Client: The site on this DUF5615 family PIN-like protein, from a Chloroflexota bacterium, mixes nonpolar, aromatic and charged side chains across loops and helices. How can a small binder cover the greasy parts without stranding polar groups away from water?

The target sequence is: MASAAPHLYIALYTDEDVYGVVAEQIRANGYDALSVFEAQKMGLEDYEQLEFAIAQERAILTHNMGDFERLHKQYQSERKQHFGIVVAPQWEIGVIIKRVLNMLDRVDAEQMKNQYHHLGEFK

The starting minibinder, 66 residues long, is: QPVEFSADEREILAQVADLARVVAADRRRRELRRELNQLVRGLPGALARVAIRLVQHAREQHRRRQ

Backbone model:
Amino acid sequence: MASAAPHLYIALYTDEDVYGVVAEQIRANGYDALSVFEAQKMGLEDYEQLEFAIAQERAILTHNMGDFERLHKQYQSERKQHFGIVVAPQWEIGVIIKRVLNMLDRVDAEQMKNQYHHLGEFK
Amino acid sequence: QPVEFSADEREILAQVADLARVVAADRRRRELRRELNQLVRGLPGALARVAIRLVQHAREQHRRRQ
């Protein structure tokens, strides 16, 4: 399988429980982001959302911390790849956007591969 | 055998390095950040990897001046 060219910046995918305006604002700041709403992927199970993000070569941002931590650990044990999982509480939208922008500025796509991060790490 | 870049490829890398320095110095330049991302995404894999290293270097140099 020919791998895609490496990405400079993380390309983001926001799960259904993340307000769609987050992806819009991330794009307005010059990064690549796609929401579940824009992708027309509402109603998928968590593992299906993760698989779609992988197919898009995107990290997933979600408020569903427990289920995605479990999926991350499962992927690690099965030696399966993903492009990153980022979890956050349902903070005020401005806080979410600011910390996502900090993350995108500090962590490149290669560093994010196969990683699990809490968005609180990026104050 | 060593991988060598053409004169055109070296010019592209110089452009990446210049953009990377500007973007690292002023993160408010979102249009330039978008342009840099698009430029790197359009490169062949080997060239793209070197370009990414140049961007990482520019970020690191800027952080050390802070």
């Amino acid at each position: 399988m020919a791998s895609a060219a490496p990405h400079l910046y993380i390309a983001l995918y926001t799960d259904e429980d993340v307000y769609g305006v987050v992806a819009e604002q991330i794009r307005a700041n010059g990064y690549d982001a796609l929401s579940v709403f824009e992708a027309q992927k509402m109603g998928l199970e968590d593992y299906e959302q993760l698989e779609f993000a992988i197919a898009q070569e995107r990290a997933i941002l979600t408020h569903n911390m427990g289920d995605f931590e479990r999926l991350h650990k499962q992927y690690q044990s099965e030696r399966k790849q993903h492009f990153g999982i980022v979890v956050a509480p349902q903070w005020e939208i401005g806080v979410i956007i600011k910390r996502v922008l900090n993350m995108l500025d500090r962590v490149d796509a290669e560093q994010m591969k196969n990683q699990y991060h809490h968005l609180g790490e990026f104050k | 055998q060593p991988v060598e870049f053409s004169a055109d490829e070296r010019e592209i890398l110089a452009q990446v390095a210049d953009l990377a320095r500007v973007v690292a110095a002023d993160r408010r330049r979102r249009e330039l950040r978008r342009e840099l991302n698009q430029l790197v995404r359009g490169l062949p894999g080997a060239l793209a990897r070197v370009a990414i290293r140049l961007v990482q270097h520019a970020r690191e140099q800027h952080r050390r001046r802070q």

Consultant: It has to match shape and charge together. All the structures and binding outcomes here are computational predictions, not experimental measurements. Each trial is compared with the parent, the best design up to that point.

Client: What does R33A+N37A do in trial 1?

Consultant: The calculation disfavors it. Both mutations trim polar side chains on the binder's second helix to a methyl group. Neither the starting design nor this variant has a reliable placement on the target, so I can't point to a lost contact.

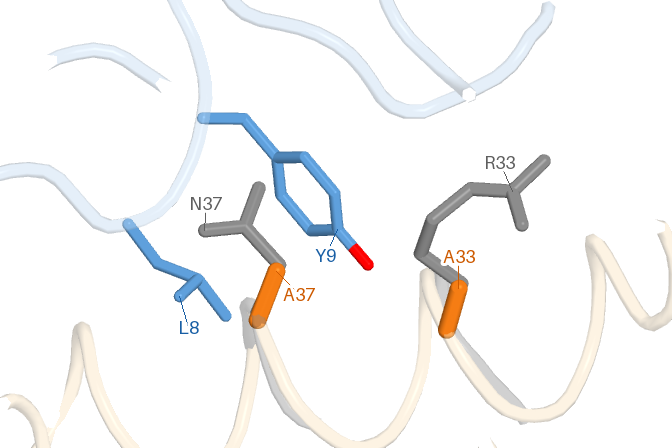
R33A+N37A near target Leu8 and Tyr9, with the old binder laid onto the new pose, old side chains gray, new ones orange and target residues blue. Each close-up shows one of several predicted models, with close polar atoms joined by dashes; some don't hold up in repeat predictions, and the text doesn't count them.

Client: Trial 2 tries R33M+I52L.

Consultant: That is expected to hurt. Methionine keeps some of arginine's length without its charge, and leucine shifts a branch point on the third helix. The docking stays uncertain, so contacts offer no explanation.

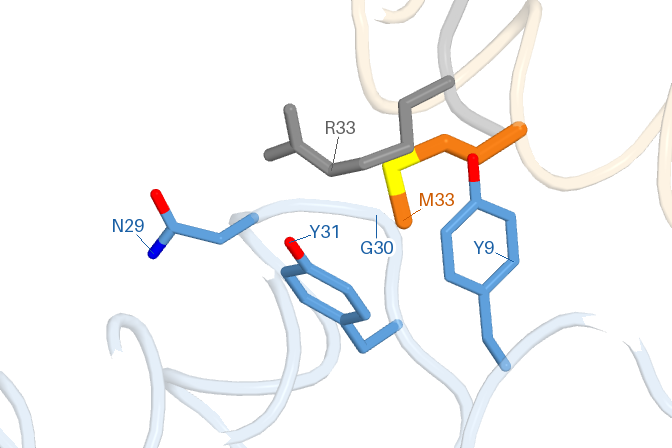
R33M with target Tyr9, Asn29, Gly30 and Tyr31.

Client: And R27T+R59K in trial 3?

Consultant: A weaker binder is expected. The binder loses a positive charge in a loop, and on its third helix it keeps the charge but has fewer hydrogen-bond donors. With no dependable pose, I can't say which matters.

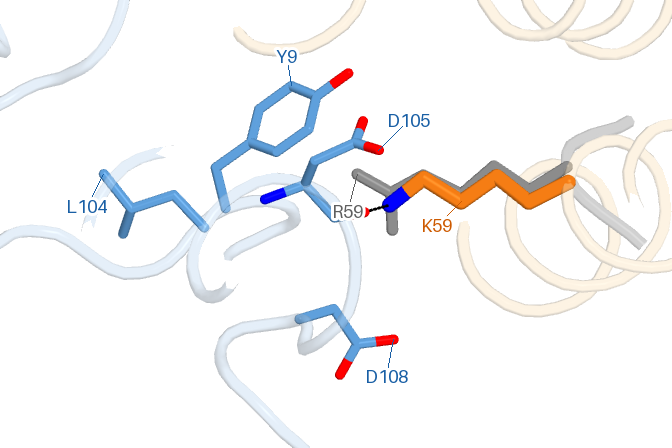
R59K with target Tyr9, Leu104, Asp105 and Asp108.

Client: Trial 4 is N37H+R53E.

Consultant: This pair is disfavored by the calculation. It puts a ring on the binder's second helix and reverses a charge on the third, and the model still cannot settle where the binder sits.

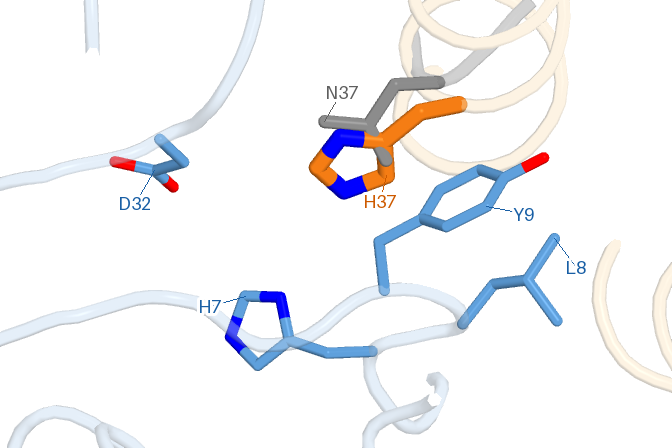
N37H with target His7, Leu8, Tyr9 and Asp32.

Client: What about R33N+R63L in trial 5?

Consultant: It is expected to hurt. Two arginines go, one for a short amide on the second helix and one for a hydrocarbon near the binder's C-terminus. The placement is too uncertain to supply a reason.

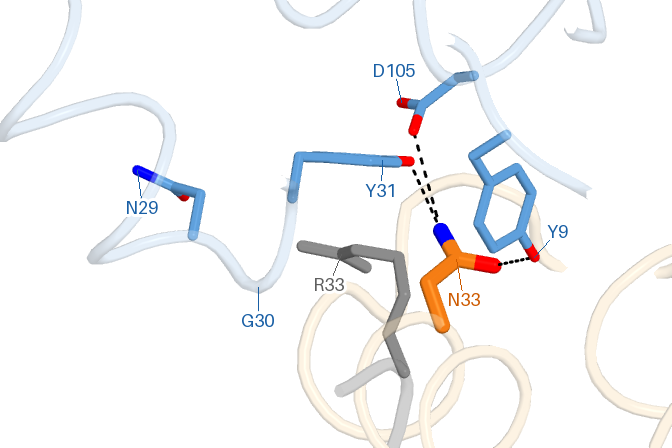
R33N with target Tyr9, Asn29, Gly30, Tyr31 and Asp105.

Client: Trial 6 combines R30P+R33A.

Consultant: The variant is expected to be a weaker binder. Proline can strain a helix, here the second, though that is only a general possibility while the pose is unresolved. Every variant so far that replaces binder Arg33 has lost ground, always with another mutation alongside.

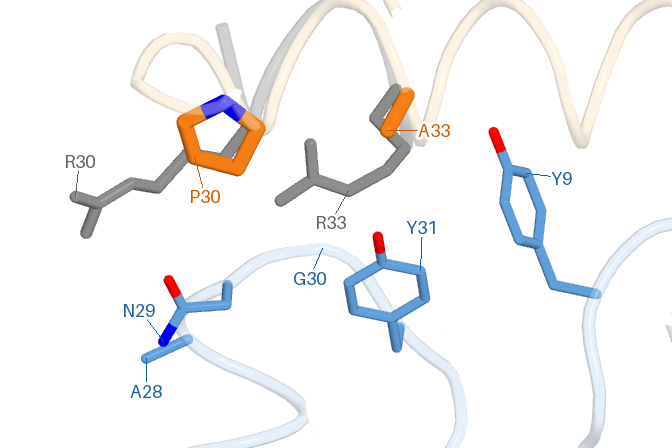
R30P+R33A with target Tyr9, Ala28, Asn29, Gly30 and Tyr31.

Client: How does V22I+Q61E fare in trial 7?

Consultant: The calculation is essentially indifferent. An extra carbon on the first helix and an acid on the third leave the docking undefined, and the starting design remains the parent.

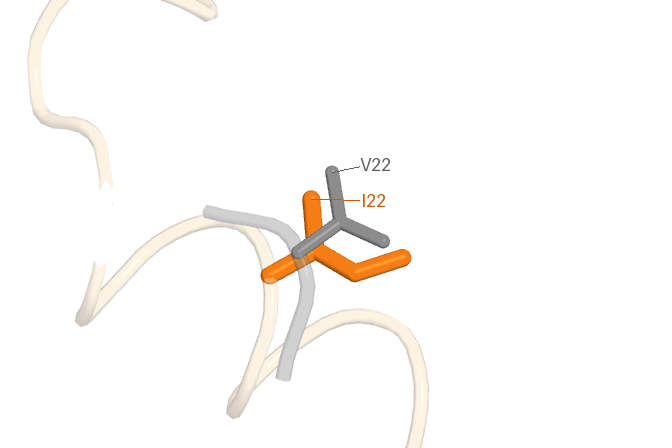
V22I, with no target residue close enough to be drawn.

Client: Trial 8 brings R27K+Q56H.

Consultant: It is expected neither to help nor to hurt much. The binder's loop stays positive and its third helix stays polar at position 56. No trustworthy interface emerges, and neither mutation is kept.

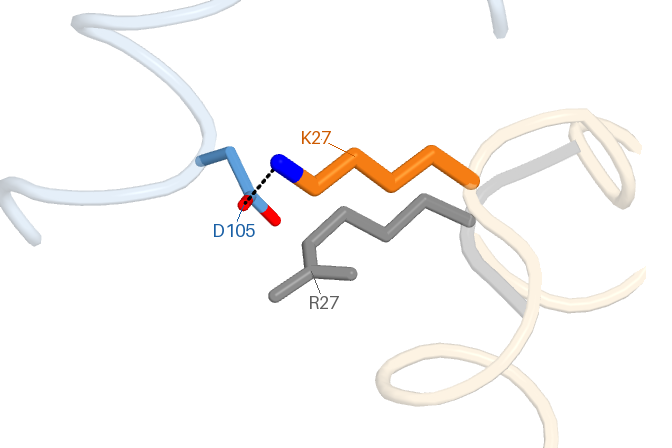
R27K with target Asp105.

Client: What happens with G45V+R49Y in trial 9?

Consultant: The calculation favors it, and it becomes the parent. Specific contacts can now be read from the model. On the binder's third helix, Val45 rests against target Ala5 and Tyr49 against target Pro6.

Valine offers nonpolar surface where glycine has no side chain, and aromatic rings often sit well on proline. I infer that covering this N-terminal loop of the target helps position the binder, though the two mutations share the credit.

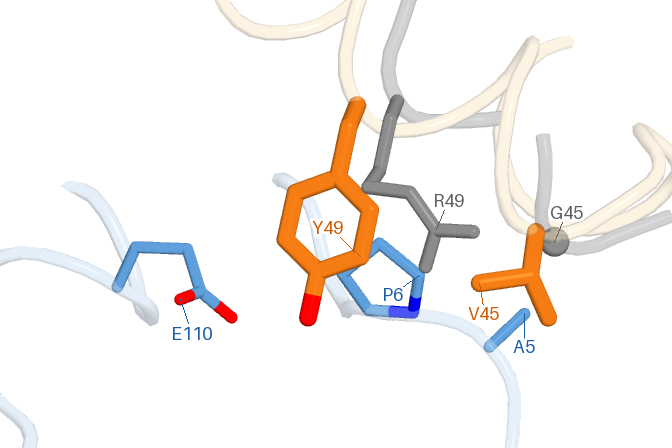
G45V+R49Y with target Ala5, Pro6 and Glu110.

Client: Trial 10 adds R41D+Q56R.

Consultant: This is expected to be a much stronger binder, and both mutations carry forward. On the third helix, binder Gln56 makes a hydrogen bond to target Asp108. Arg56 turns that into a salt bridge and also lies against target Gln111. Binder Ile52 gains contact with target His7 too.

Position 41, on the second helix, only grazes His7 as either arginine or aspartate. The new charge pair is therefore the likelier explanation, although it isn't tested alone.

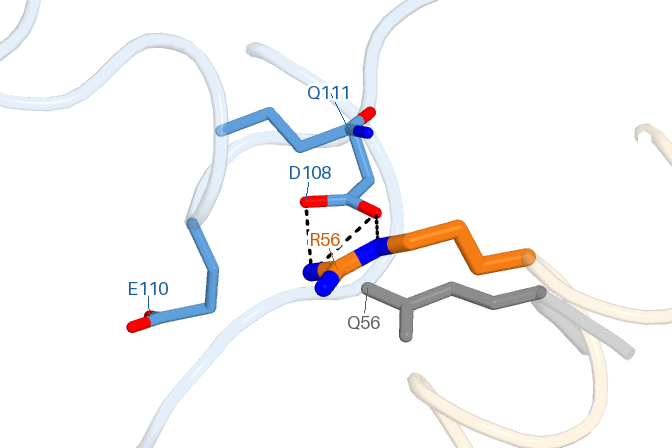
Q56R with target Asp108, Glu110 and Gln111.

Client: Trial 11 is R27E+V55I.

Consultant: It is expected to hurt badly. In the parent, the binder's loop residue Arg27 hydrogen-bonds to target Asn102 and leans on target Asp105. Glutamate loses those contacts and brings a negative charge close to that aspartate, so repulsion is a plausible cause.

On the third helix, binder position 55 touches target Leu8 with either side chain. Binder Ile52 picks up a contact with target Glu110, which evidently doesn't compensate.

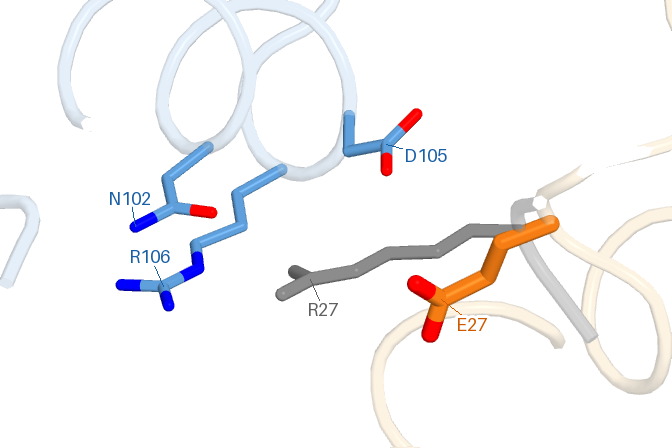
R27E with target Asn102, Asp105 and Arg106.

Client: What about R33Y+I52V in trial 12?

Consultant: The calculation strongly disfavors it. Binder Arg33 lies against target Tyr9 and Tyr31 while hydrogen-bonding to the backbone of target Asn29. Tyrosine retains only the Tyr9 contact.

Binder Ile52 touches target Pro6, His7, Leu8 and Asp108, whereas the shorter valine keeps Pro6 and otherwise meets only Glu110. The bond from binder Arg27 to target Asn102 also disappears. Both helices lose contacts, so either mutation could account for the drop.

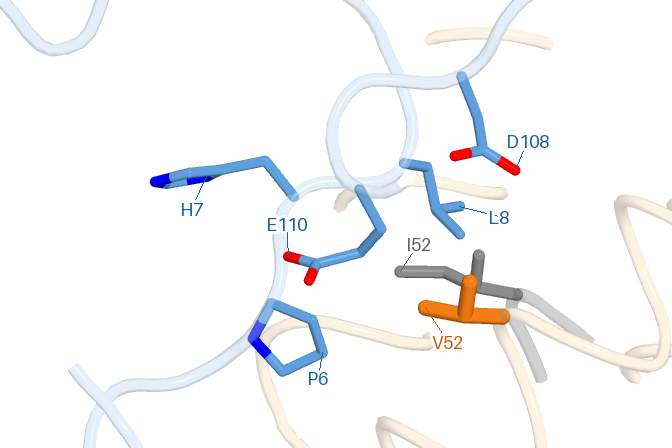
I52V with target Pro6, His7, Leu8, Asp108 and Glu110.

Client: Trial 13 tries R30N+N37W.

Consultant: A far weaker binder is expected. On the second helix, binder Arg30 hydrogen-bonds to the backbone of target Ala28 and rests on target Asn29. Asparagine keeps the Asn29 contact but loses the bond, perhaps for lack of reach. Binder Trp37 touches target Tyr9 just as Asn37 does, so its bulk brings no new partner.

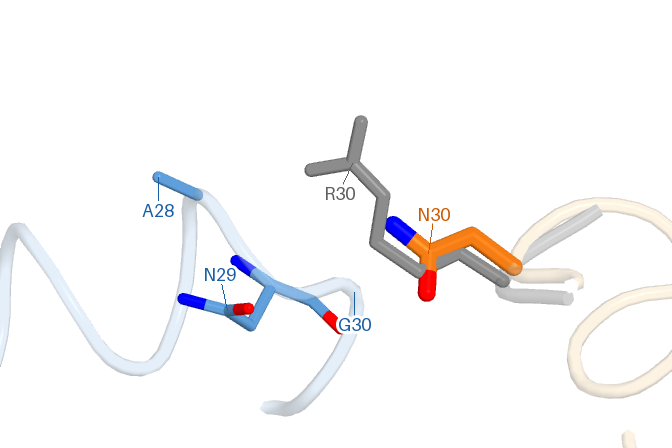
R30N with target Ala28, Asn29 and Gly30.

Client: And R27K+A48L in trial 14?

Consultant: This pair is heavily disfavored by the calculation. Binder Lys27 gives up arginine's hydrogen bond to target Asn102 but forms a salt bridge with target Asp105. Binder Leu48 touches target Pro6, as alanine does.

Around it on the third helix, however, Val45 loses target Ala5, Tyr49 loses target Glu110 and Ile52 loses target His7. My inference is that leucine is too large and props the helix away from the target.

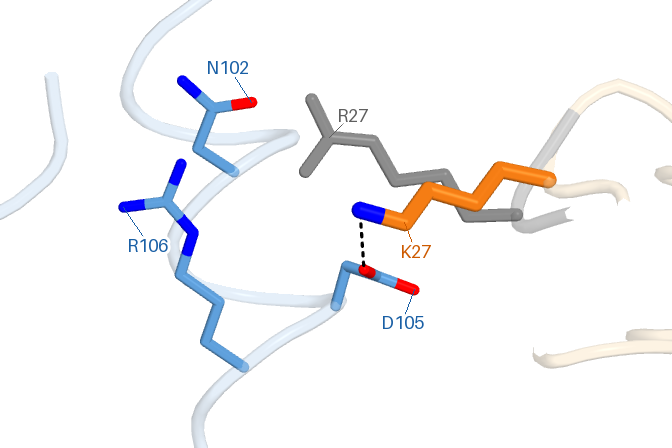
R27K with target Asn102, Asp105 and Arg106.

Client: Trial 15 is N37Q+Y49R.

Consultant: It is expected to hurt. Binder Tyr49 lies against target Pro6 and Glu110. Arginine makes a salt bridge with Glu110 but leaves Pro6, and binder Ile52 loses target His7. Binder Gln37 keeps the contact with target Tyr9.

This suggests that covering the proline is worth more than pairing with that glutamate, though the mutation at 37 may contribute.

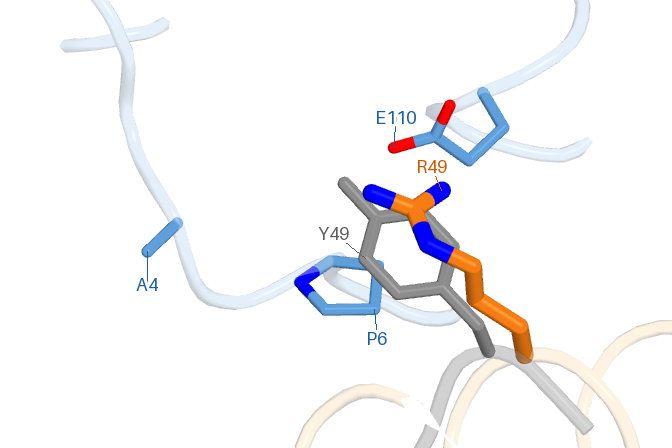
Y49R with target Ala4, Pro6 and Glu110.

Client: What does R34I+Y49W do in trial 16?

Consultant: It is favored by the calculation and becomes the parent. Binder Trp49 touches the same target residues as tyrosine, Pro6 and Glu110. On the second helix, position 34 merely brushes target Gly30 before and after.

The broader indole ring may cover the proline better, but the contact partners at these positions are unchanged and don't establish which mutation helps.

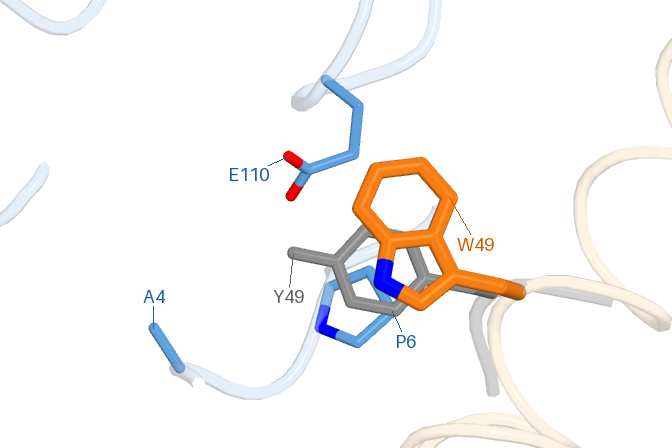
Y49W with target Ala4, Pro6 and Glu110.

Client: Trial 17 pairs R27K+Q61E.

Consultant: The calculation sees little difference, so the parent stays. In this parent, binder Arg27 forms a salt bridge with target Asp105 but also sits near the positive target Arg106. Lysine still touches Asp105 and loses both the bridge and the like-charge encounter, which may roughly cancel. Binder position 61 has no consistent contact with the target either way.

Lysine's apparent tolerance here also points toward A48L as the trouble in trial 14, although the parents differ.

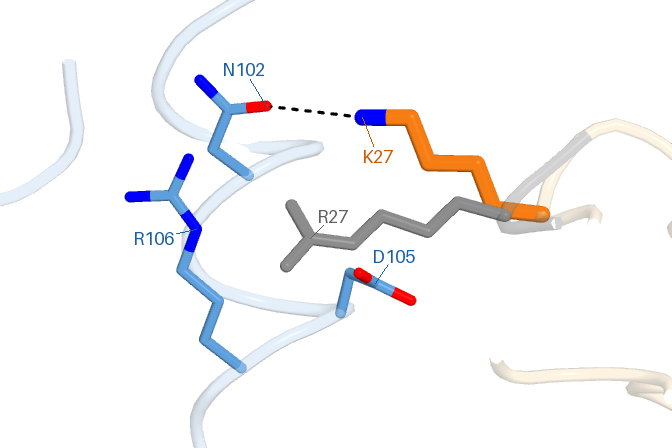
R27K with target Asn102, Asp105 and Arg106.

Client: How about R30P+W49Y in trial 18?

Consultant: A weaker binder is expected. Proline at binder position 30 loses the hydrogen bond to the backbone of target Ala28 and only skims target Asn29 and Gly30. As with asparagine there, the missing bond is a plausible cost.

Binder Tyr49 keeps target Pro6 and Glu110, though with a smaller ring. Binder Val45 gains contact with Pro6 and binder Arg27 is no longer close to target Arg106, but these don't make up the loss.

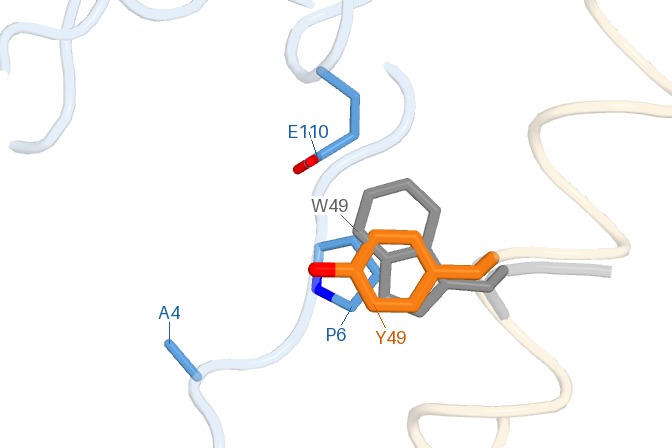
W49Y with target Ala4, Pro6 and Glu110.

Client: Trial 19 is N37E+W49Y.

Consultant: The calculation disfavors it. Binder Glu37 still meets target Tyr9, and binder Tyr49 still meets target Pro6 and Glu110, so the contacts don't explain the result. Both returns from tryptophan to tyrosine lose ground, which fits a preference for the larger ring, but each comes with a second mutation.

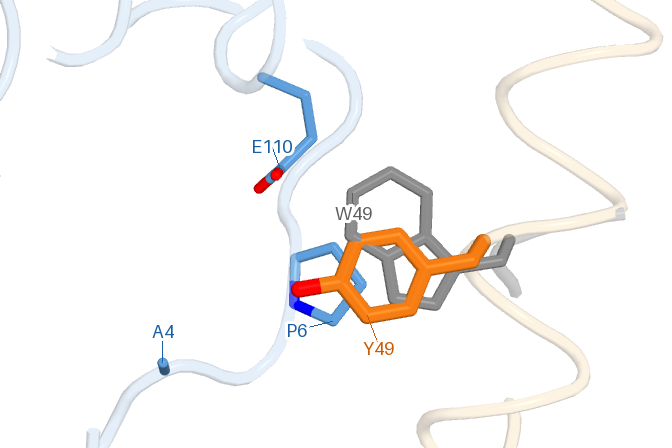
W49Y with target Ala4, Pro6 and Glu110.

Client: Which design is best overall?

Consultant: The one from trial 16, which carries R34I+R41D+G45V+R49W+Q56R relative to the start. It is expected to be a much stronger binder than the starting design, and its interface is predicted with confidence.

Its sequence is: QPVEFSADEREILAQVADLARVVAADRRRRELRIELNQLVDGLPVALAWVAIRLVRHAREQHRRRQ

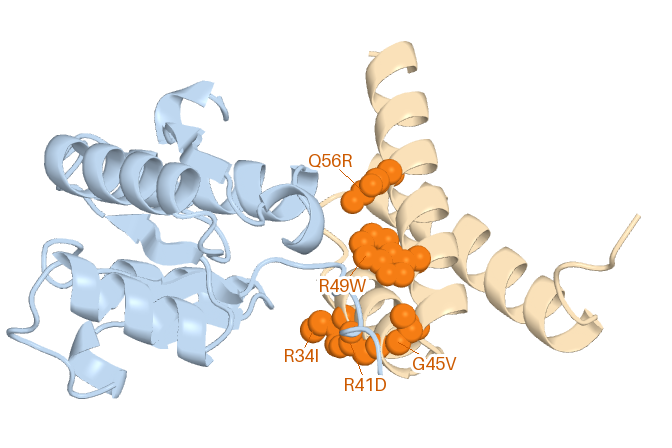
The whole final complex, with the target pale blue, the binder pale orange and side chains that differ from the start as orange spheres.

Client: So what does this target want from a binder?

Consultant: The predictions favor a fitted, largely nonpolar cover for the target's N-terminal loop. Binder Val45 meets target Ala5, while a small Ala48 and an aromatic residue at 49, apparently best as tryptophan, meet target Pro6. Binder Ile52 spans target Pro6, His7 and Leu8. Binder Leu36, Val40 and Val55 also gather around that leucine, and binder Asn37 rests on target Tyr9.

Around this patch they favor long, positive hydrogen-bond donors. Binder Arg56 pairs with target Asp108, and binder Arg27 with target Asp105, where lysine seems tolerable. Binder Arg30, Arg33 and Arg59 bond to the target backbone at Ala28, Asn29 and Asp105 respectively, and Arg33 also engages target Tyr9 and Tyr31.

On the binder, the predictions argue against an acid at 27, extra bulk at 48, a shorter side chain at 52, and trading the ring at 49 for a salt bridge. No replacement tried for Arg30, Arg33 or Asn37 is favored. Since every trial changes two residues, each of these single-position preferences remains an inference.